Supplementary Note: Sequential mutations in a minibinder against a tetratricopeptide repeat protein

The target is a tetratricopeptide repeat protein from Winogradskyella.

Target sequence: MSDICLNHIENYWKTRTKISNQLFEEKQFEKALIDYKNAIYRSEVLNNHPSSCKELGIPFAQIYLVSCNNLINTYEELGNLSEVEKMLKRKIYFILHFKNSEHTDKTILQSELSRAALAYLNFTEQEGGHNKKQTQLYKTLKSEIRS
Starting binder sequence: MLEKLKKEIEKVTDKNELADKGKDLWKVIKKLADKISKEEFEQVIDAYVDFNKELYKLLFGEDLDDEEEEEIFKKAVDKFKKLVELMLDIINNK

All structures here are computed models, and every change in binding is a prediction, not a measurement.

1. The first variant carries two mutations in the binder's helix 3: methionine in place of Ile45 and valine in place of Tyr56. The modelled interface deteriorates sharply, and the starting design remains the running best. In that design Ile45 packs against the target's His8, while Tyr56 lies against Glu44, Asn47 and Tyr64 of the target and hydrogen-bonds to Asn47. The variant yields no trustworthy placement, so its new contacts cannot be read. Valine has neither an aromatic ring nor a side-chain hydrogen-bonding group, which may contribute, but the two mutations are not separated.

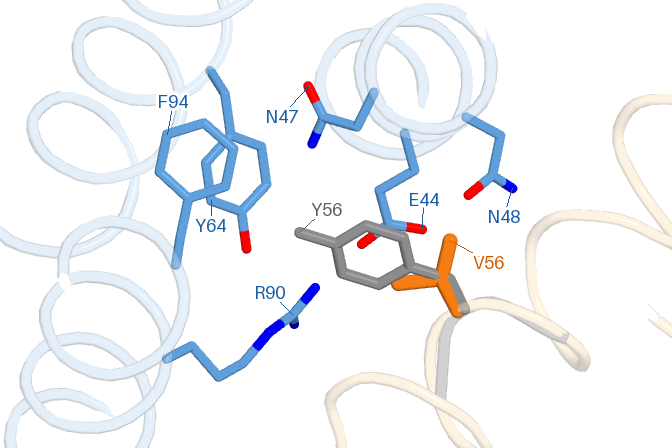
Valine in place of Tyr56, with the old side chain gray, the new one orange and the target's residues, including Glu44, Asn47 and Tyr64, blue; the variant is laid onto the earlier design's pose. Throughout, dashed lines are the polar contacts of just the one model drawn; the text follows the consensus of the predictions, so the two can differ.

2. This variant has aspartate in place of Lys53 and threonine in place of Phe60, both in helix 3. It underperforms the running best in silico by a wide margin and is not carried forward. Lys53 packs its chain on the target's Tyr41, and Phe60 sits against His97 and Phe98. Again the model settles on no reliable pose. Threonine is much smaller than phenylalanine and has no ring, while aspartate is shorter than lysine and opposite in charge; either swap could be responsible.

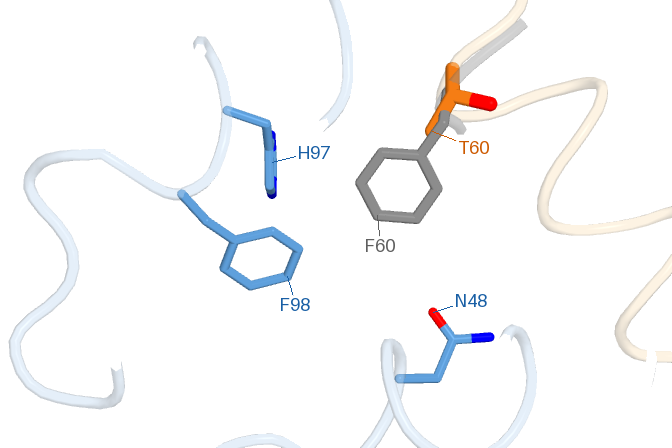
Threonine in place of Phe60, laid onto the earlier design's pose, near the target's Asn48, His97 and Phe98.

3. Here a single loop residue changes: glutamate in place of Asp65. The variant comes out ahead in the prediction and becomes the running best. The contacts hardly explain it. Asp65 only grazes the target's Lys133; Glu65 makes similarly marginal contact with Lys133 and also Asn131. The negative charge is kept, and the longer side chain may reach slightly further, but that is a tentative reading.

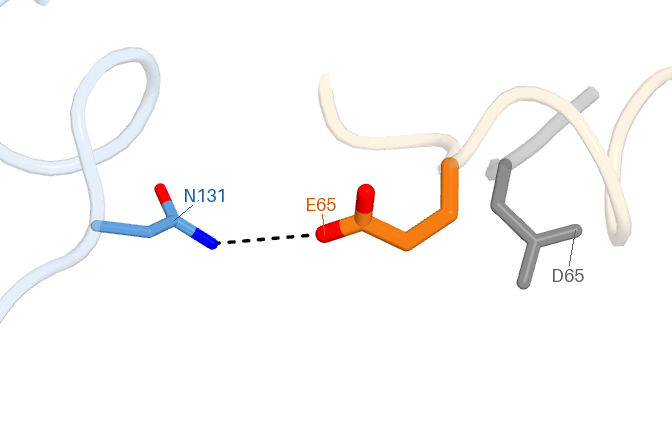
Glutamate in place of Asp65, near the target's Asn131.

4. Four mutations come together: tyrosine in place of Lys53, tryptophan in place of Tyr56, tyrosine in place of Phe60, and glutamine in place of Glu65. The modelled interface deteriorates, and the running best stands. Tyr53 still packs on the target's Tyr41. Trp56 keeps its packing on Glu44 and Asn47 but loses Tyr64 and the hydrogen bond to Asn47. Tyr60 holds His97 without Phe98, and Gln65 has no steady contact. Elsewhere, the binder's Glu42 gives up its hydrogen bond to His8. The lost polar contacts may matter, though no single mutation can be blamed.

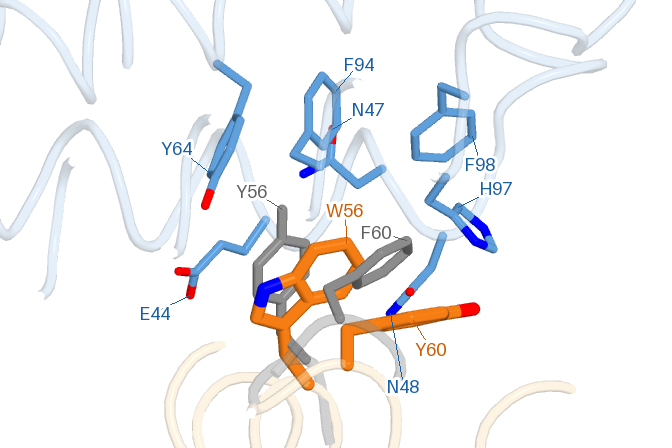
Tryptophan in place of Tyr56 and tyrosine in place of Phe60, with the target's Glu44, Asn47, Tyr64, His97 and Phe98 among the residues drawn.

5. Two helix 3 positions change, with tyrosine in place of Val49 and glutamine in place of Tyr56. The variant falls far behind in the prediction, leaving the running best unchanged. Val49 is a compact residue packed on the target's Tyr41 and Arg42; Tyr56 contributes the ring packing and Asn47 hydrogen bond already described. No dependable pose emerges. Glutamine can still hydrogen-bond but offers no ring, and tyrosine is far bulkier than valine, so either mutation, or both, may be at fault.

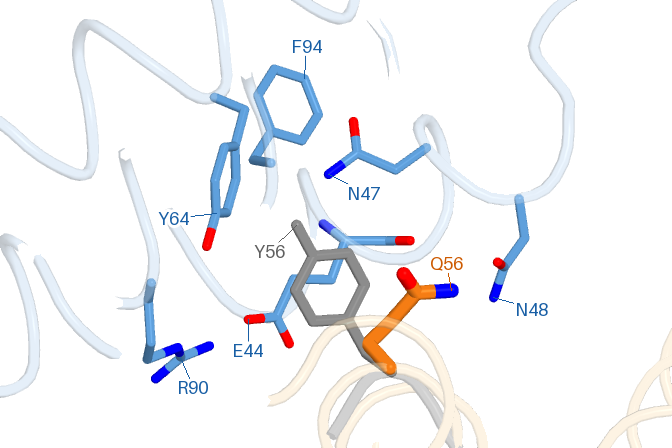
Glutamine in place of Tyr56, laid onto the earlier design's pose, near target residues including Glu44, Asn47 and Tyr64.

6. This variant combines leucine in place of Lys23, in helix 2, with methionine in place of Phe60, in helix 3. Its modelled interface is much worse than that of the running best, which is retained. Lys23 makes only glancing contact with the target's Asn48, whereas Phe60 packs on His97 and Phe98. The new side chains cannot be placed with confidence. Methionine is hydrophobic but not aromatic, which might weaken the packing at His97 and Phe98; the effect of leucine is not isolated.

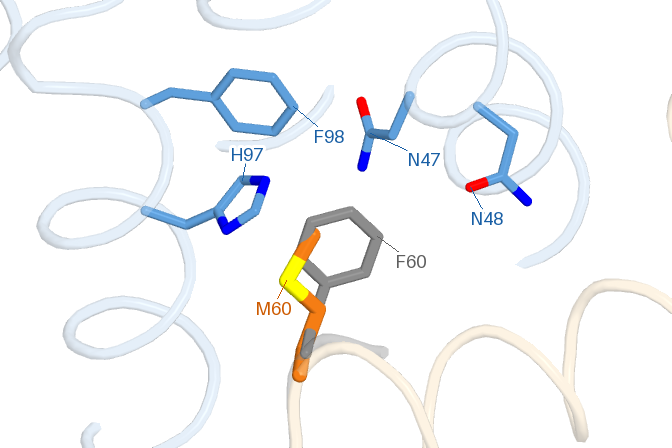
Methionine in place of Phe60, laid onto the earlier design's pose, near the target's Asn47, Asn48, His97 and Phe98.

7. A lone mutation puts valine in place of Phe41 in helix 3. The variant comes out behind in the prediction, so the running best does not change. Phe41 packs on the target's Cys5 and His8; Val41 has no steady contact, probably because it is too small to fill the same space. Neighbors partly compensate, with the binder's Trp26 reaching Ile9 and Ile45 reaching Cys5 and Ile9. However, Glu42 loses its hydrogen bond to His8, and Phe60 its packing on Phe98.

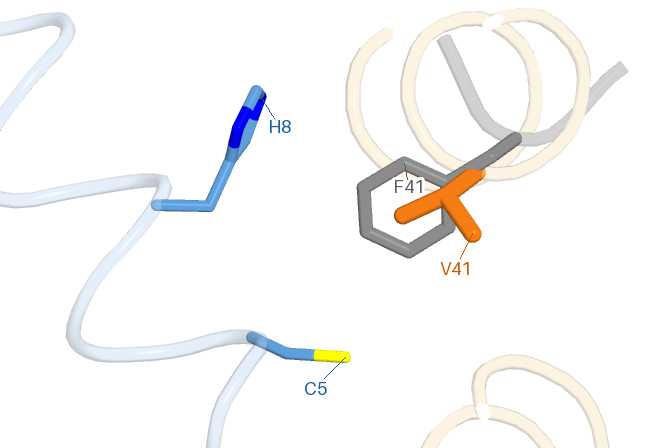
Valine in place of Phe41, near the target's Cys5 and His8.

8. Phenylalanine in place of Val49 is paired with glutamine in place of Glu62, a loop residue. In silico the pair underperforms the running best heavily and is dropped. Val49 packs on the target's Tyr41 and Arg42, while Glu62 barely meets Tyr93. The model gives no firm pose for either replacement. Phenylalanine's extra bulk is a plausible cause, given how little Glu62 contributes, but the pairing leaves this unproven.

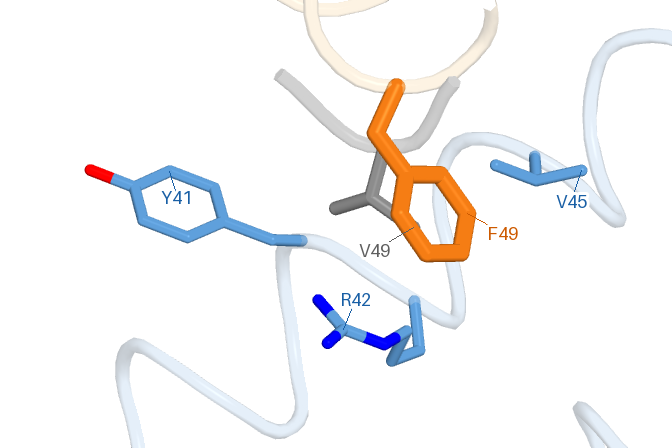
Phenylalanine in place of Val49, near the target's Tyr41, Arg42 and Val45.

9. Position 41 changes again, alone, with tyrosine in place of Phe41. The modelled interface deteriorates greatly, and the running best is kept. Tyr41 still packs on the target's Cys5 but no longer on His8. The binder's Lys30 loses its salt bridge with Asp3, Glu42 its hydrogen bond to His8, and Ile45 its packing on His8. New contacts from Trp26 to Ile9 and from Tyr48 to His49 do not make up for this. The added hydroxyl makes the ring more polar, which may suit this packed spot poorly.

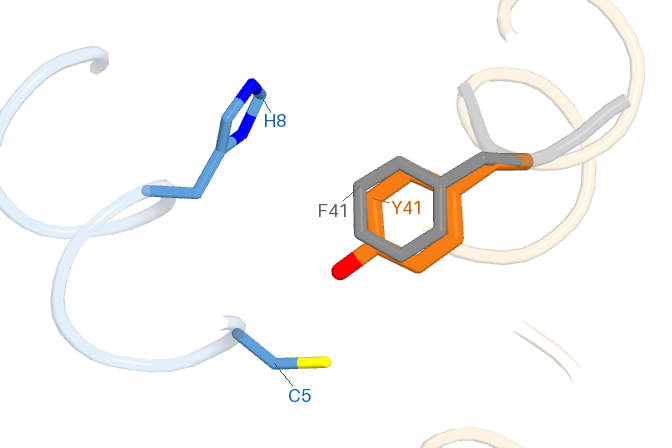
Tyrosine in place of Phe41, near the target's Cys5 and His8.

10. In helix 2, methionine stands in place of Trp26. The prediction is essentially level with the running best, which therefore stays as it is. Trp26 packs on the target's Cys5, Leu6, Val45 and His49; Met26 keeps only Cys5 and His49. The binder's Tyr48 gains a hydrogen bond to His49, which may offset part of the loss. Methionine is also hydrophobic, so some of the original character survives.

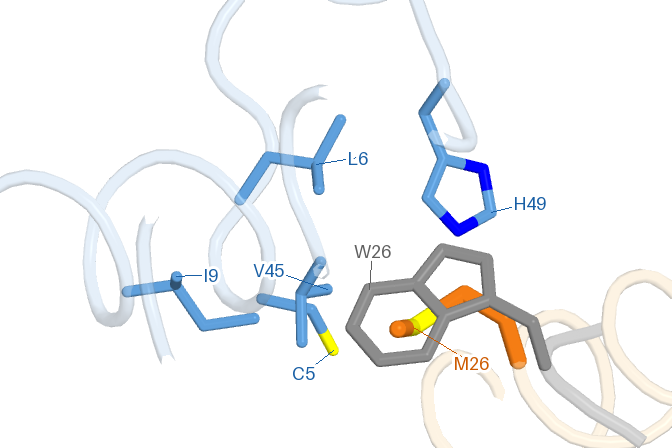
Methionine in place of Trp26, near the target's Cys5, Leu6, Ile9, Val45 and His49.

11. Tryptophan in place of Val49 is the only mutation here. The variant lands far behind the running best in the prediction and is set aside. Val49's packing on the target's Tyr41 and Arg42 gives way to a model with no credible placement. With nothing else altered, the deterioration belongs to this substitution, and the likeliest reason is size: tryptophan is much larger than valine.

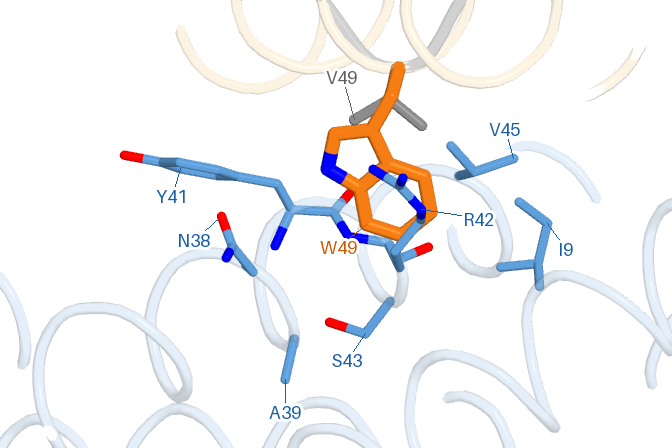
Tryptophan in place of Val49, laid onto the earlier design's pose, near target residues including Tyr41, Arg42 and Val45.

12. Four mutations are made: lysine in place of Trp26, leucine in place of Ile29 and tyrosine in place of Lys30, all in helix 2, and tyrosine in place of Phe41 in helix 3. The variant underperforms in silico, and the running best holds. The binder also adopts a different pose. Lys26 now hydrogen-bonds to the target's Asn7 and forms a salt bridge with Glu10. Tyr30 packs on Leu56 and hydrogen-bonds to Asn7 and the backbone of Leu56, replacing Lys30's salt bridge with Asp3 and packing on Cys5. Tyr41 hydrogen-bonds to the backbone of Glu55, and Leu29 has no steady contact. These polar contacts apparently do not repay the hydrophobic packing given up, though the shift in pose blurs any assignment.

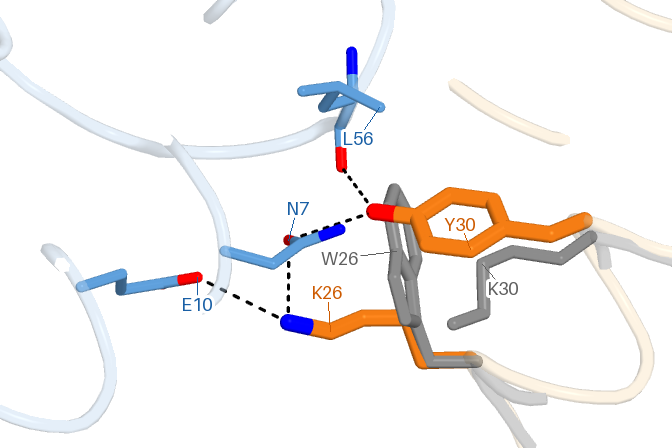
Lysine in place of Trp26 and tyrosine in place of Lys30, with the old binder laid onto the new pose, near the target's Asn7, Glu10 and Leu56.

13. This variant has alanine in place of Lys30, tyrosine in place of Glu42, tyrosine in place of Lys53, and proline in place of Tyr56. Its modelled interface is drastically worse, and the running best persists. At stake are Lys30's salt bridge with the target's Asp3, Glu42's hydrogen bond to His8, Lys53's packing on Tyr41, and Tyr56's contacts with Glu44, Asn47 and Tyr64. None can be traced in the new model, which lacks a confident pose. Proline commonly disrupts helices, a likely contributor within helix 3, but the other three mutations may also do harm.

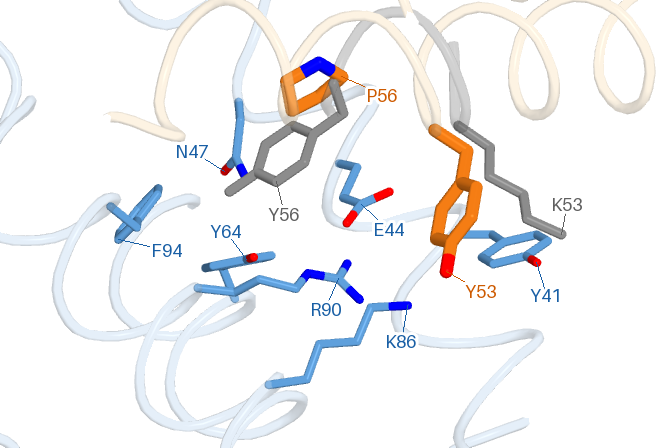
Proline in place of Tyr56 and tyrosine in place of Lys53, with the target's Tyr41, Glu44, Asn47 and Tyr64 among the residues drawn.

14. Asparagine replaces Glu42 in helix 3, and valine replaces Glu62 in the loop. The variant outperforms the running best in silico and takes its place. Asn42 only brushes the target's His8, without the former hydrogen bond, whereas Val62 packs on Lys89 and Tyr93, where Glu62 had barely touched Tyr93. There are costs: Lys30 loses its salt bridge with Asp3, Asn52 its hydrogen bond to the backbone of Glu44, and Tyr56 its packing on Asn47. Val62's new hydrophobic contact is the clearest visible gain, yet the pair was not split.

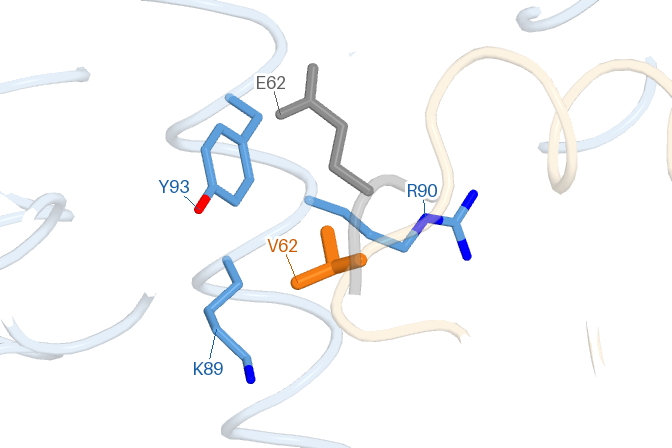
Valine in place of Glu62, with the old binder laid onto the new pose, near the target's Lys89, Arg90 and Tyr93.

15. The mutations are valine in place of Leu59 and tyrosine in place of Phe60 in helix 3, aspartate in place of Glu65 in the loop, and valine in place of Ile91 in helix 4. The modelled interface improves again, and this variant becomes the running best. Tyr60 packs on the target's His97, which Phe60 had only grazed. Positions 59, 65 and 91 have no steady target contact before or after. Elsewhere, Lys30 regains its salt bridge with Asp3, and the binder's Asp63 forms one with Lys133. These oppositely charged pairs may help, but the contacts do not show which mutation is responsible.

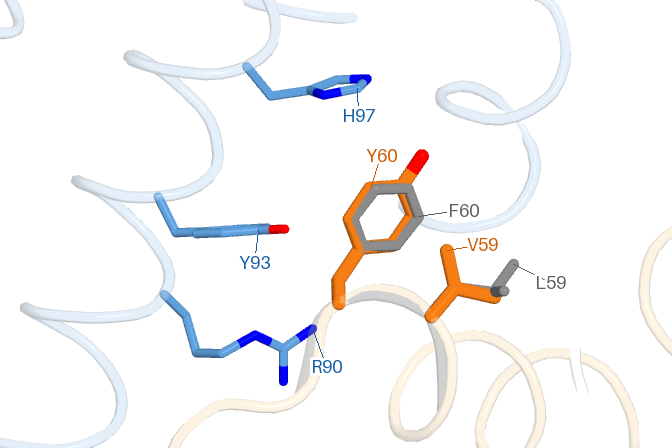
Tyrosine in place of Phe60 and valine in place of Leu59, near the target's Arg90, Tyr93 and His97.

This last variant is the overall best, and its predicted interface is far better than that of the starting design.

Final binder sequence: MLEKLKKEIEKVTDKNELADKGKDLWKVIKKLADKISKEEFNQVIDAYVDFNKELYKLVYGVDLDDEEEEEIFKKAVDKFKKLVELMLDIVNNK

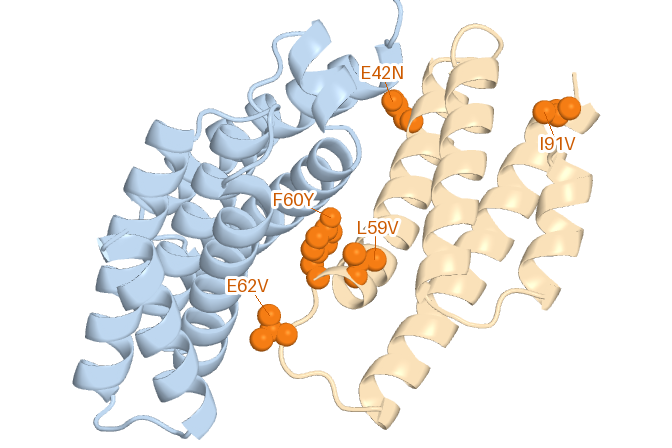
The whole final complex, with the target pale blue, the binder pale orange and the side chains that differ from the start shown as orange spheres.

What this target wants from a binder, as far as the predictions favor anything, is a hydrophobic core flanked by well-placed polar and charged groups. Position 41 calls for phenylalanine against Cys5 and His8: valine and tyrosine, each tested alone, both fare worse. Position 49 favors compact valine beside Tyr41 and Arg42; tryptophan alone is strongly disfavored, and tyrosine and phenylalanine fail in combinations. Position 26 is more forgiving, since methionine roughly matches tryptophan, while lysine appears only in a losing set.

Tyrosine is the best-supported choice at position 56, where it offers both a ring and a hydrogen bond to Asn47. Valine, tryptophan, glutamine and proline all appear in losing variants, though never alone. Position 60, facing His97, seems to want an aromatic residue; tyrosine occurs in both a losing and a winning set, so its own effect is open. Valine at position 62 can pack on Lys89, and an acid at position 63 suits Lys89 and Lys133. Lys30 pairs sensibly with Asp3, although one improvement occurs without that bridge. Position 65 has accepted either acid, with little contact to explain a preference. The main things to avoid are bulky aromatics at position 49, loss of the phenylalanine at position 41, and, more tentatively, replacement of Tyr56.